Client: The target is the metalloprotease TldD/E C-terminal domain-containing protein from a Candidatus Bathyarchaeota archaeon.

Target sequence: MEGRRRSWLSQPLGAGKTEGGRTAVILGQPALLSILSYTLVPALKADNVQRGRSPLKGRIGEKVFSPLLTLVDDGLLEGGLNTSSFDDEGVPSQRTPLIDRGVLIGFLYDHYRASKEEVESTGNAVRPASYASTPVIEPSNLVVKPSSLSPEGLLAETGRGFYVPYVQGAHSSNPESGEFSVVAAPVWLVEKGSLARPVRSIMLAGTVYGLLENLSGLASNVRAFGSLVAPWVSVEEVRVIGG

Starting nanobody, numbered sequentially along the chain: EVQLVESGGGVVQPGGSLRLSCAASGFTFSRYSMYWYRQAAGIERELIASIGPRGETWYVKSVKGRFTISRDNSENTMYLQMNSLRAEDTGLYYCAKSAVVAGKRPSPDDDLLDYWGQGTLVTVSS

Co-folded model of the target and the binder:
């Protein structure tokens, strides 16, 4: 009777094929970057906001996210991959608060989009091909404020769930709604506050706004990955689908 | 000009209760999100609770179910009701406000500095 139940694959934490489940997930830096890059980051760019393509339009000063979340774009970050003295329009790089303890503070601007609102550029203009190309708005170093909790402490606090270092398929997300559906493979089970053995692939689904509203913890293990500078983060009530 | 004054701290036995107050002035209190932090000796301040302009609440796991944040916009005052106090709740308690009001975009010249009071001390000891 119990022989078949010794396989952890027969006891998925909400990962069954016949039902969607919700569980805690710890996102590693690459997984977090992938999800944010195709959902939240486009929503924070002033061109998308002005075109009505961001759910964050008109919500400055509102609590939109967990109060655990503070996000800053820091073009002056020491040792940051995208640190520079100026953007590609000659605007000095600067530290731009985007989210302060769950409250939306601002967006990223180049000169053109800033002038349309009679505000200043945030120094986020990039010319992808050459100095003659039309600039686009890009983050510099997106910094998630860590906590003092060790990664082991975050695992202990989570207790049970999944550790997801990488995801695939984030490029198919909907930047205007924030919807994502991604595949995590491999993924590690979290049991009794520790990493257990890897599991088969799972799917994570939802919106980035629901994800970040349910942010439940941050660790202290800050790492740079692409444009993101962040620790591990834990999120509760994540929709997880098997297979 | 912005002032936040915490009060209501004291010495209490484990399992006891305290109610903290944060009196606010110098800004339109009803339009800001408000926060409670605590700081134990030798540790950085920890966010423990928040309340939005429309009464939306949040709590860190270690206090959820034991602490209740509330606000009275007519009195420009925020409260923290602390029940079932434990020794690890000992510390200096601060209130804070959000940097901007709901619906207002900060200009480049806006002062985004955090505003803190002096704090009120809570000691839980037997």
């Amino acid at each position: 009777m119990e022989g078949r139940r010794r396989s952890w694959l027969s006891q998925p934490l909400g990962a069954g094929k016949t039902e969607g489940g919700r569980t805690a997930v710890i996102l590693g830096q690459p997984a977090l970057l992938s999800i944010l890059s195709y959902t939240l980051v486009p929503a924070l760019k002033a061109d998308n906001v002005q075109r009505g393509r961001s759910p964050l339009k008109g919500r400055i000063g509102e609590k939109v996210f967990s109060p655990l979340l503070t996000l800053v774009d820091d073009g002056l970050l020491e040792g940051g991959l995208n640190t520079s003295s100026f953007d590609d329009e000659g605007v000095p790089s600067q530290r731009t608060p985007l989210i302060d303890r769950g409250v939306l503070i601002g967006f990223l601007y180049d000169h053109y989009r800033a002038s349309k609102e009679e505000v200043e550029s945030t120094g986020n203009a990039v010319r992808p091909a050459s100095y003659a190309s039309t600039p686009v708005i890009e983050p510099s170093n997106l910094v998630v404020k860590p906590s003092s909790l060790s990664p082991e402490g975050l695992l202990a606090e989570t207790g049970r769930g999944f550790y997801v270092p990488y995801v695939q398929g984030a490029h198919s997300s909907n930047p205007e709604s924030g919807e994502f559906s991604v595949v995590a493979a491999p993924v590690w089970l979290v049991e009794k506050g520790s990493l257990a053995r890897p599991v088969r692939s799972i799917m994570l689904a939802g919106t980035v706004y629901g994800l970040l509203e349910n942010l439940s913890g941050l660790a202290s293990n800050v790492r740079a990955f692409g444009s993101l500078v962040a620790p591990w983060v834990s999120v509760e009530e994540v929709r997880v689908i098997g297979g | 000009e912005v002032q936040l004054v915490e009060s209501g701290g004291g010495v209490v036995q484990p399992g006891g209760s305290l109610r903290l107050s944060c009196a606010a002035s110098g800004f339109t209190f009803s339009r800001y999100s408000m926060y409670w932090y605590r700081q134990a000796a030798g540790i950085e301040r920890e966010l423990i609770a928040s309340i939005g302009p429309r009464g939306e609440t949040w709590y860190v796991k270690s206090v959820k179910g034991r602490f209740t944040i509330s606000r009275d916009n007519s009195e420009n005052t925020m409260y923290l009701q602390m029940n079932s106090l434990r020794a690890e709740d000992t510390g200096l308690y601060y209130c804070a406000k959000s940097a901007v009001v709901a619906g207002k975009r900060p200009s480049p010249d806006d002062d985004l500095l955090d505003y803190w009071g002096q704090g009120t001390l809570v000691t839980v000891s037997s």

Consultant: All structures and outcomes here are computed, so each verdict reflects a predicted interface's score rather than a measurement.

Client: What does K104W do in the binder's CDR3?

Consultant: The mutant ranks lower than the starting design, which remains the parent. K104 only grazes target I60, and with tryptophan the binder has no reliable placement. The ring may be too bulky there.

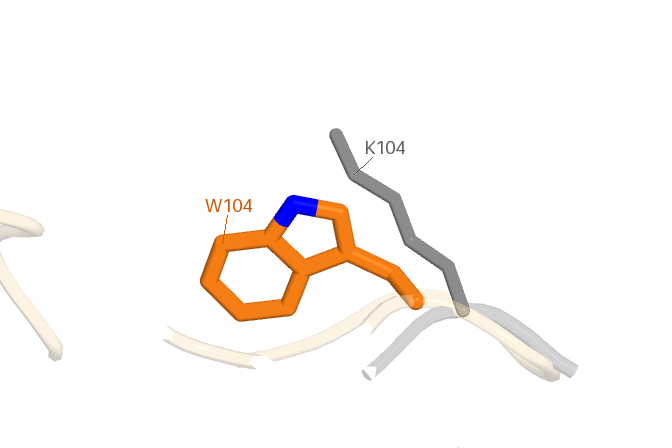
Close-up of K104W, old side chain gray and new orange, with no target residue (otherwise blue) near enough to draw. Only one of the repeated predictions is pictured each time, with dashes for its possible hydrogen bonds; the text counts only contacts that most of the models share.

Client: And K97D, also in CDR3?

Consultant: It is predicted to bind worse. K97 has a backbone hydrogen bond with target R101, whereas the mutant's pose is uncertain. Aspartate still has a backbone, so the shorter, oppositely charged side chain may act indirectly, by unsettling the loop's base.

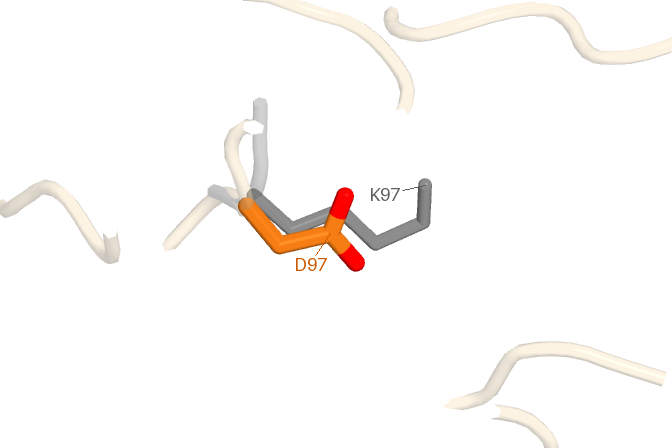
K97D laid onto the parent's pose, with no target residue near enough to draw.

Client: What about A99L, further along that loop?

Consultant: This mutant outperforms the parent in silico and takes its place. Alanine hardly reaches target D100, while leucine rests against it. The larger side chain probably fills space left open at the interface.

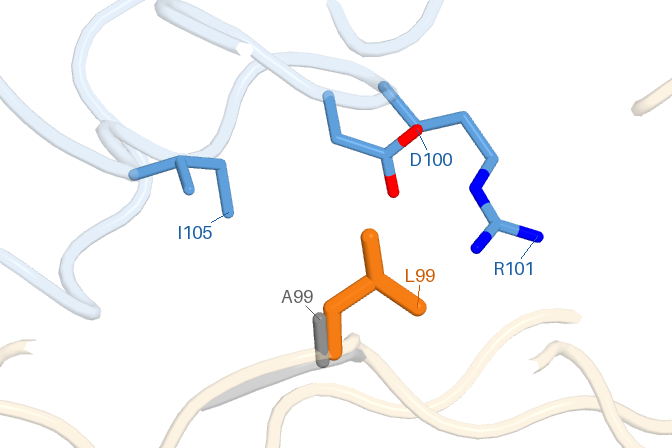
A99L with target D100, R101 and I105.

Client: How does V101E fare on top of that?

Consultant: It ranks higher and is carried forward. Valine brushes target G61, and glutamate only brushes I60 and G61, which explains little. Elsewhere, binder S98 gains packing against target V103, binder R105 loses its packing against target I60, and binder R54 comes near the like-charged target R59. The benefit may come from a shift in how CDR3 sits.

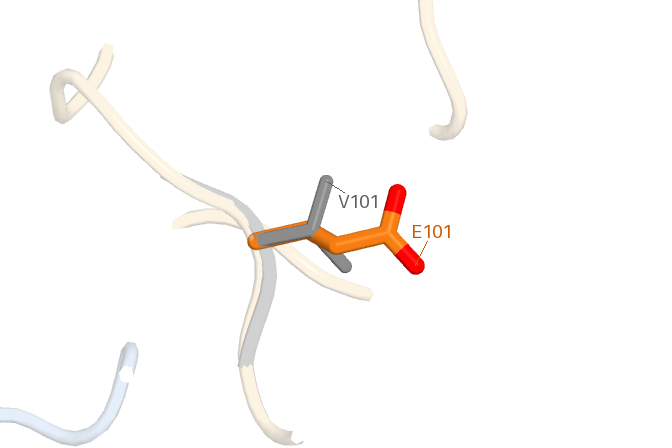
V101E, with no target residue within drawing range.

Client: Suppose that side chain is shortened, with E101D?

Consultant: That is inferior by the score, so E101 stays. Aspartate keeps a faint touch on target G61 but not I60, and binder S98 no longer lies against target V103. Negative charge alone appears insufficient.

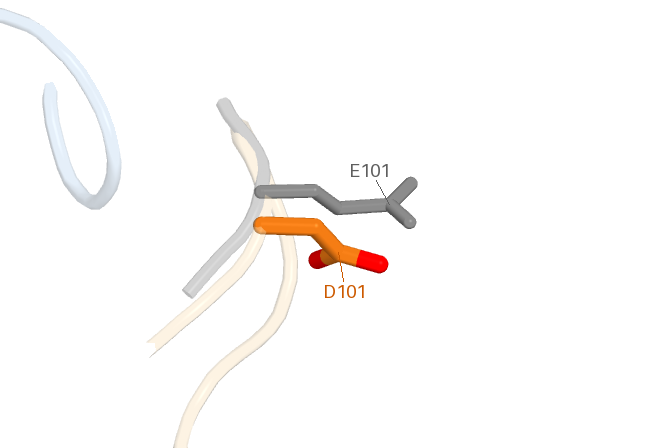
E101D, with no target residue close enough to show.

Client: What happens with W58Y in CDR2?

Consultant: The mutant underperforms in silico. Both rings sit against target P67 and L68, though tryptophan's broader face may cover this nonpolar patch better. The hydrogen bond from binder R105 to target Y109 also disappears, so the cause need not be local.

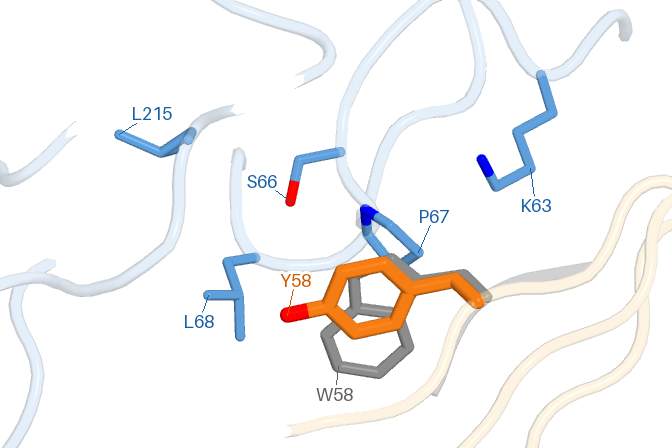
W58Y with target K63, S66, P67, L68 and L215.

Client: And E101I, back in CDR3?

Consultant: It ranks lower than the parent. Isoleucine skims target I60 and G61 much as glutamate does. However, binder Y35 loses its hydrogen bond to the backbone of target R101, and binder R54 loses its salt bridge to target E62 while moving away from target R59. Those lost bonds may outweigh any relief from charge repulsion.

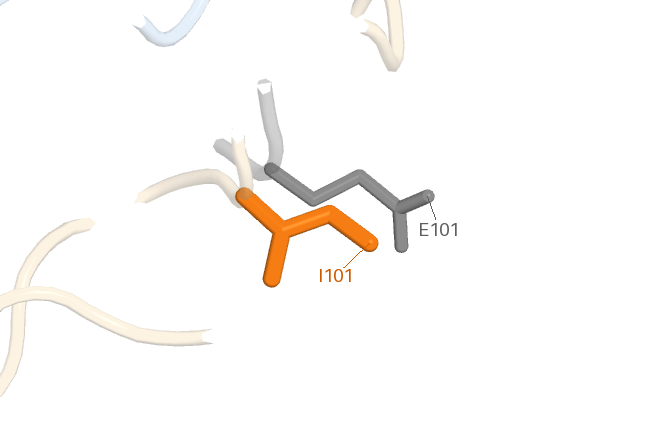
E101I, with no target residue near enough to draw.

Client: How does K104W behave in the parent carrying L99 and E101?

Consultant: Here it is predicted to bind far worse. Lysine's marginal contact with target I60 again gives way to a complex that cannot be placed with confidence. Seeing this in two backgrounds suggests that tryptophan suits the position poorly.

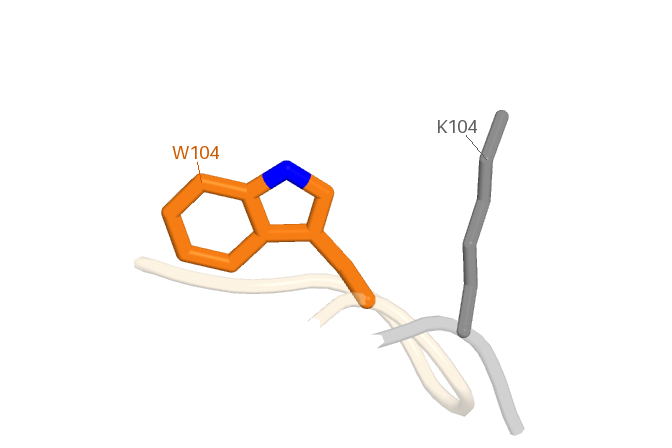
K104W in this parent, with no target residue within drawing range.

Client: What about S33K in CDR1?

Consultant: It is far inferior by the score. Serine lightly touches target G61, K63 and V103, and the mutant has no dependable pose. A long, positive side chain could crowd that space or repel target K63, though both ideas are inferences.

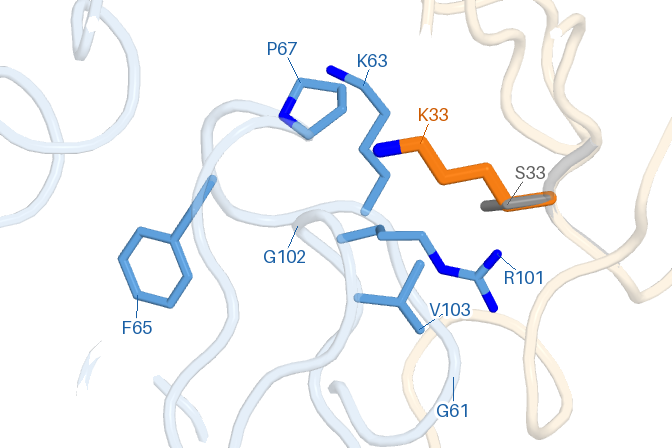
S33K laid onto the parent's pose, with target residues including G61, K63, R101 and V103.

Client: What do L99F, R105D and P106T do together in CDR3?

Consultant: The triple mutant ranks higher and becomes the parent. F99 keeps leucine's contact with target D100 and adds nonpolar packing against target I105. Binder R105 has a salt bridge to target E117, a hydrogen bond to Y109 and packing against V119; D105 trades these for glancing contacts with target G58, I60, F107 and E117. Binder T106 settles against target E117 and V119, whereas proline only grazes target I105.

Elsewhere, binder S107 gains a hydrogen bond to the backbone of target F107 and contact with Y109, and binder L112 meets target P97. The loop seems to redistribute its contacts, and no single mutation can take the credit.

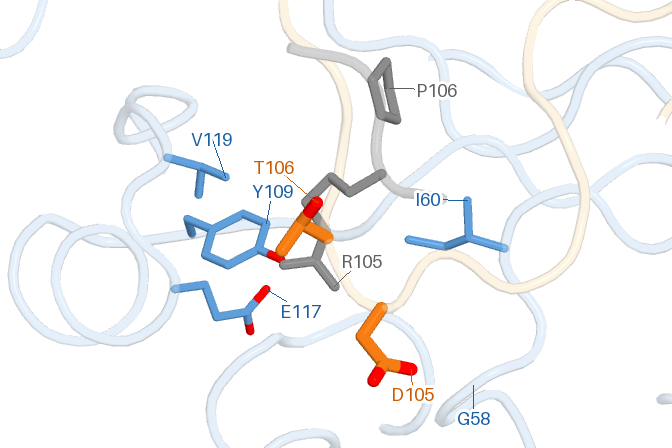
R105D and P106T, with the old binder laid onto the new pose beside target G58, I60, Y109, E117 and V119.

Client: How does E101N compare with that parent?

Consultant: It underperforms in silico. Asparagine makes the same faint contacts with target I60 and G61, so these do not explain the result. Glutamate's advantage over valine, aspartate, isoleucine and asparagine suggests that length and charge matter together.

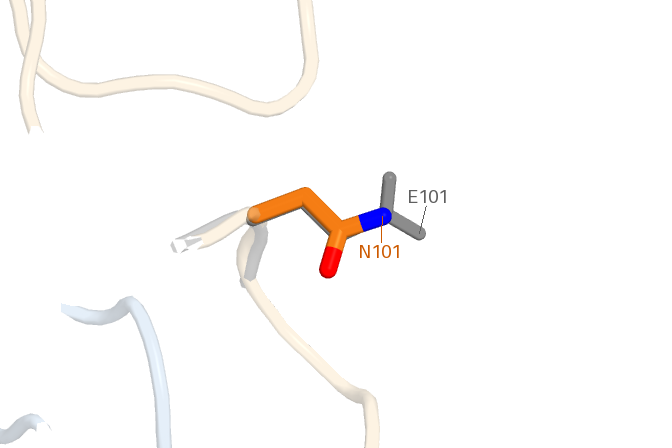
E101N, with no target residue close enough to show.

Client: And K104L?

Consultant: It ranks about level, and the parent keeps K104. Both side chains lie against target I60. The mutant adds a backbone-to-backbone hydrogen bond there and a hydrogen bond from binder T106 to target E117, without a clear benefit. Position 104 apparently does not need a positive charge, which fits bulk being tryptophan's problem.

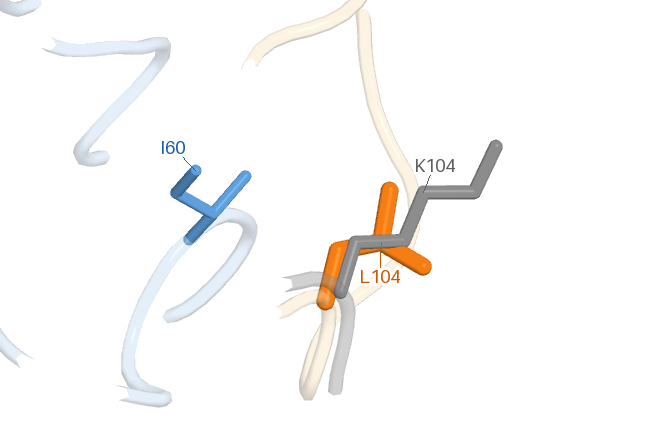
K104L with target I60.

Client: What does V100N do in CDR3?

Consultant: This mutant is predicted to bind far worse. Like valine, asparagine contacts target I105, and it even adds a hydrogen bond to that residue's backbone. That bond probably cannot repay the cost of stripping water from an amide and giving up a nonpolar match with isoleucine.

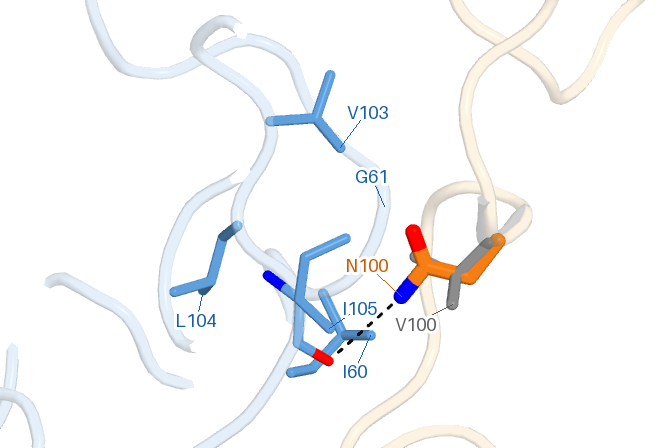
V100N with target I60, G61, V103, L104 and I105.

Client: And D110G, later in the loop?

Consultant: The two are comparable by the score, so D110 stays. Neither residue makes a lasting contact with the target, which plausibly explains why removing the side chain matters so little.

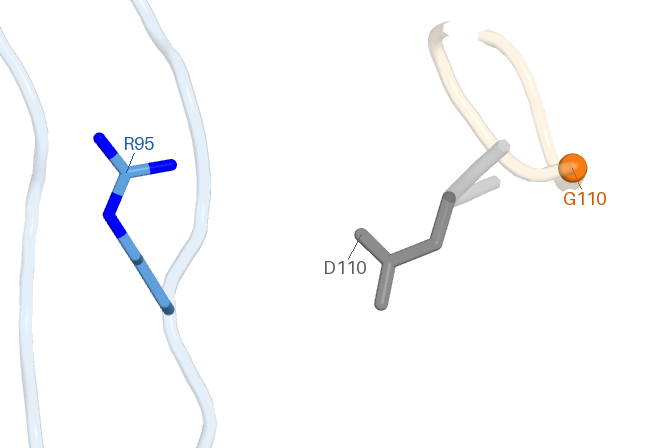
D110G with target R95.

Client: What about S107N in the same loop?

Consultant: It outperforms the parent in silico and is kept. Asparagine preserves serine's hydrogen bond to the backbone of target F107 and its contacts with target G106 and Y109, while adding packing against F107 itself. The larger polar side chain seems to fill this site more fully.

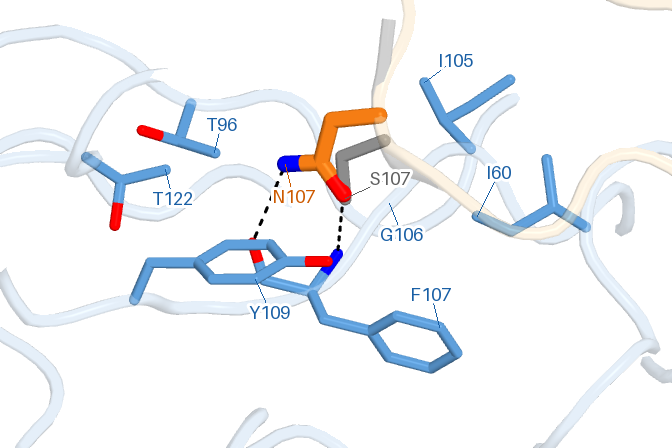
S107N with target residues including I105, G106, F107 and Y109.

Client: Which design is best overall?

Consultant: The S107N mutant, which is predicted to bind far better than the start and has a confidently modelled interface. Relative to the start, it carries A99F, V101E, R105D, P106T and S107N, all in CDR3.

Final sequence: EVQLVESGGGVVQPGGSLRLSCAASGFTFSRYSMYWYRQAAGIERELIASIGPRGETWYVKSVKGRFTISRDNSENTMYLQMNSLRAEDTGLYYCAKSFVEAGKDTNPDDDLLDYWGQGTLVTVSS

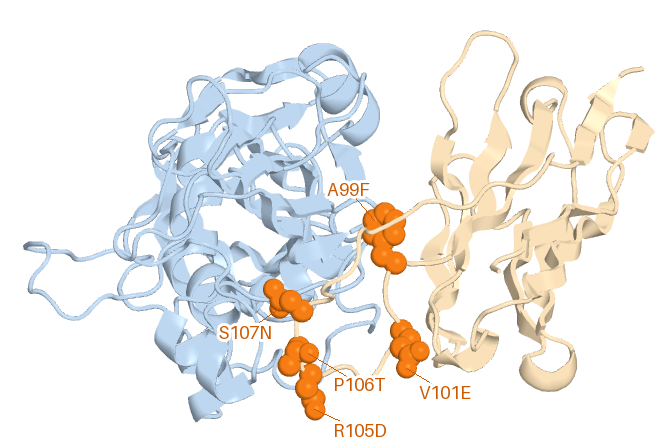
The whole final complex, target pale blue and binder pale orange, with side chains that differ from the start as orange spheres.

Client: So what does this target want from a binder?

Consultant: The predictions favor nonpolar cover over target I105, supplied by binder F99, V100 and P108, with a sizeable residue at 99 also reaching target D100. They favor asparagine at binder 107, bonding to the backbone of target F107, and glutamate at binder 101 despite its sparse contacts. Binder T106 lies against target E117 and V119, but it is supported only in combination with F99 and D105. Binder G103 and K104 pair with the backbone of target I60, and leucine serves about as well at 104.

Outside CDR3, binder W58 covers target P67 and L68, with binder L47 and S50 joining it on P67. Binder Y35 and Y37 hydrogen-bond to target R101, while binder R54 and K61 form salt bridges with target E62 and E236, respectively. Of these, only W58 is probed by a mutation, and the larger ring is preferred.

In the binder, the predictions disfavor tryptophan at 104, lysine at 33, aspartate at 97, and polar asparagine in place of V100, even when it brings an extra hydrogen bond.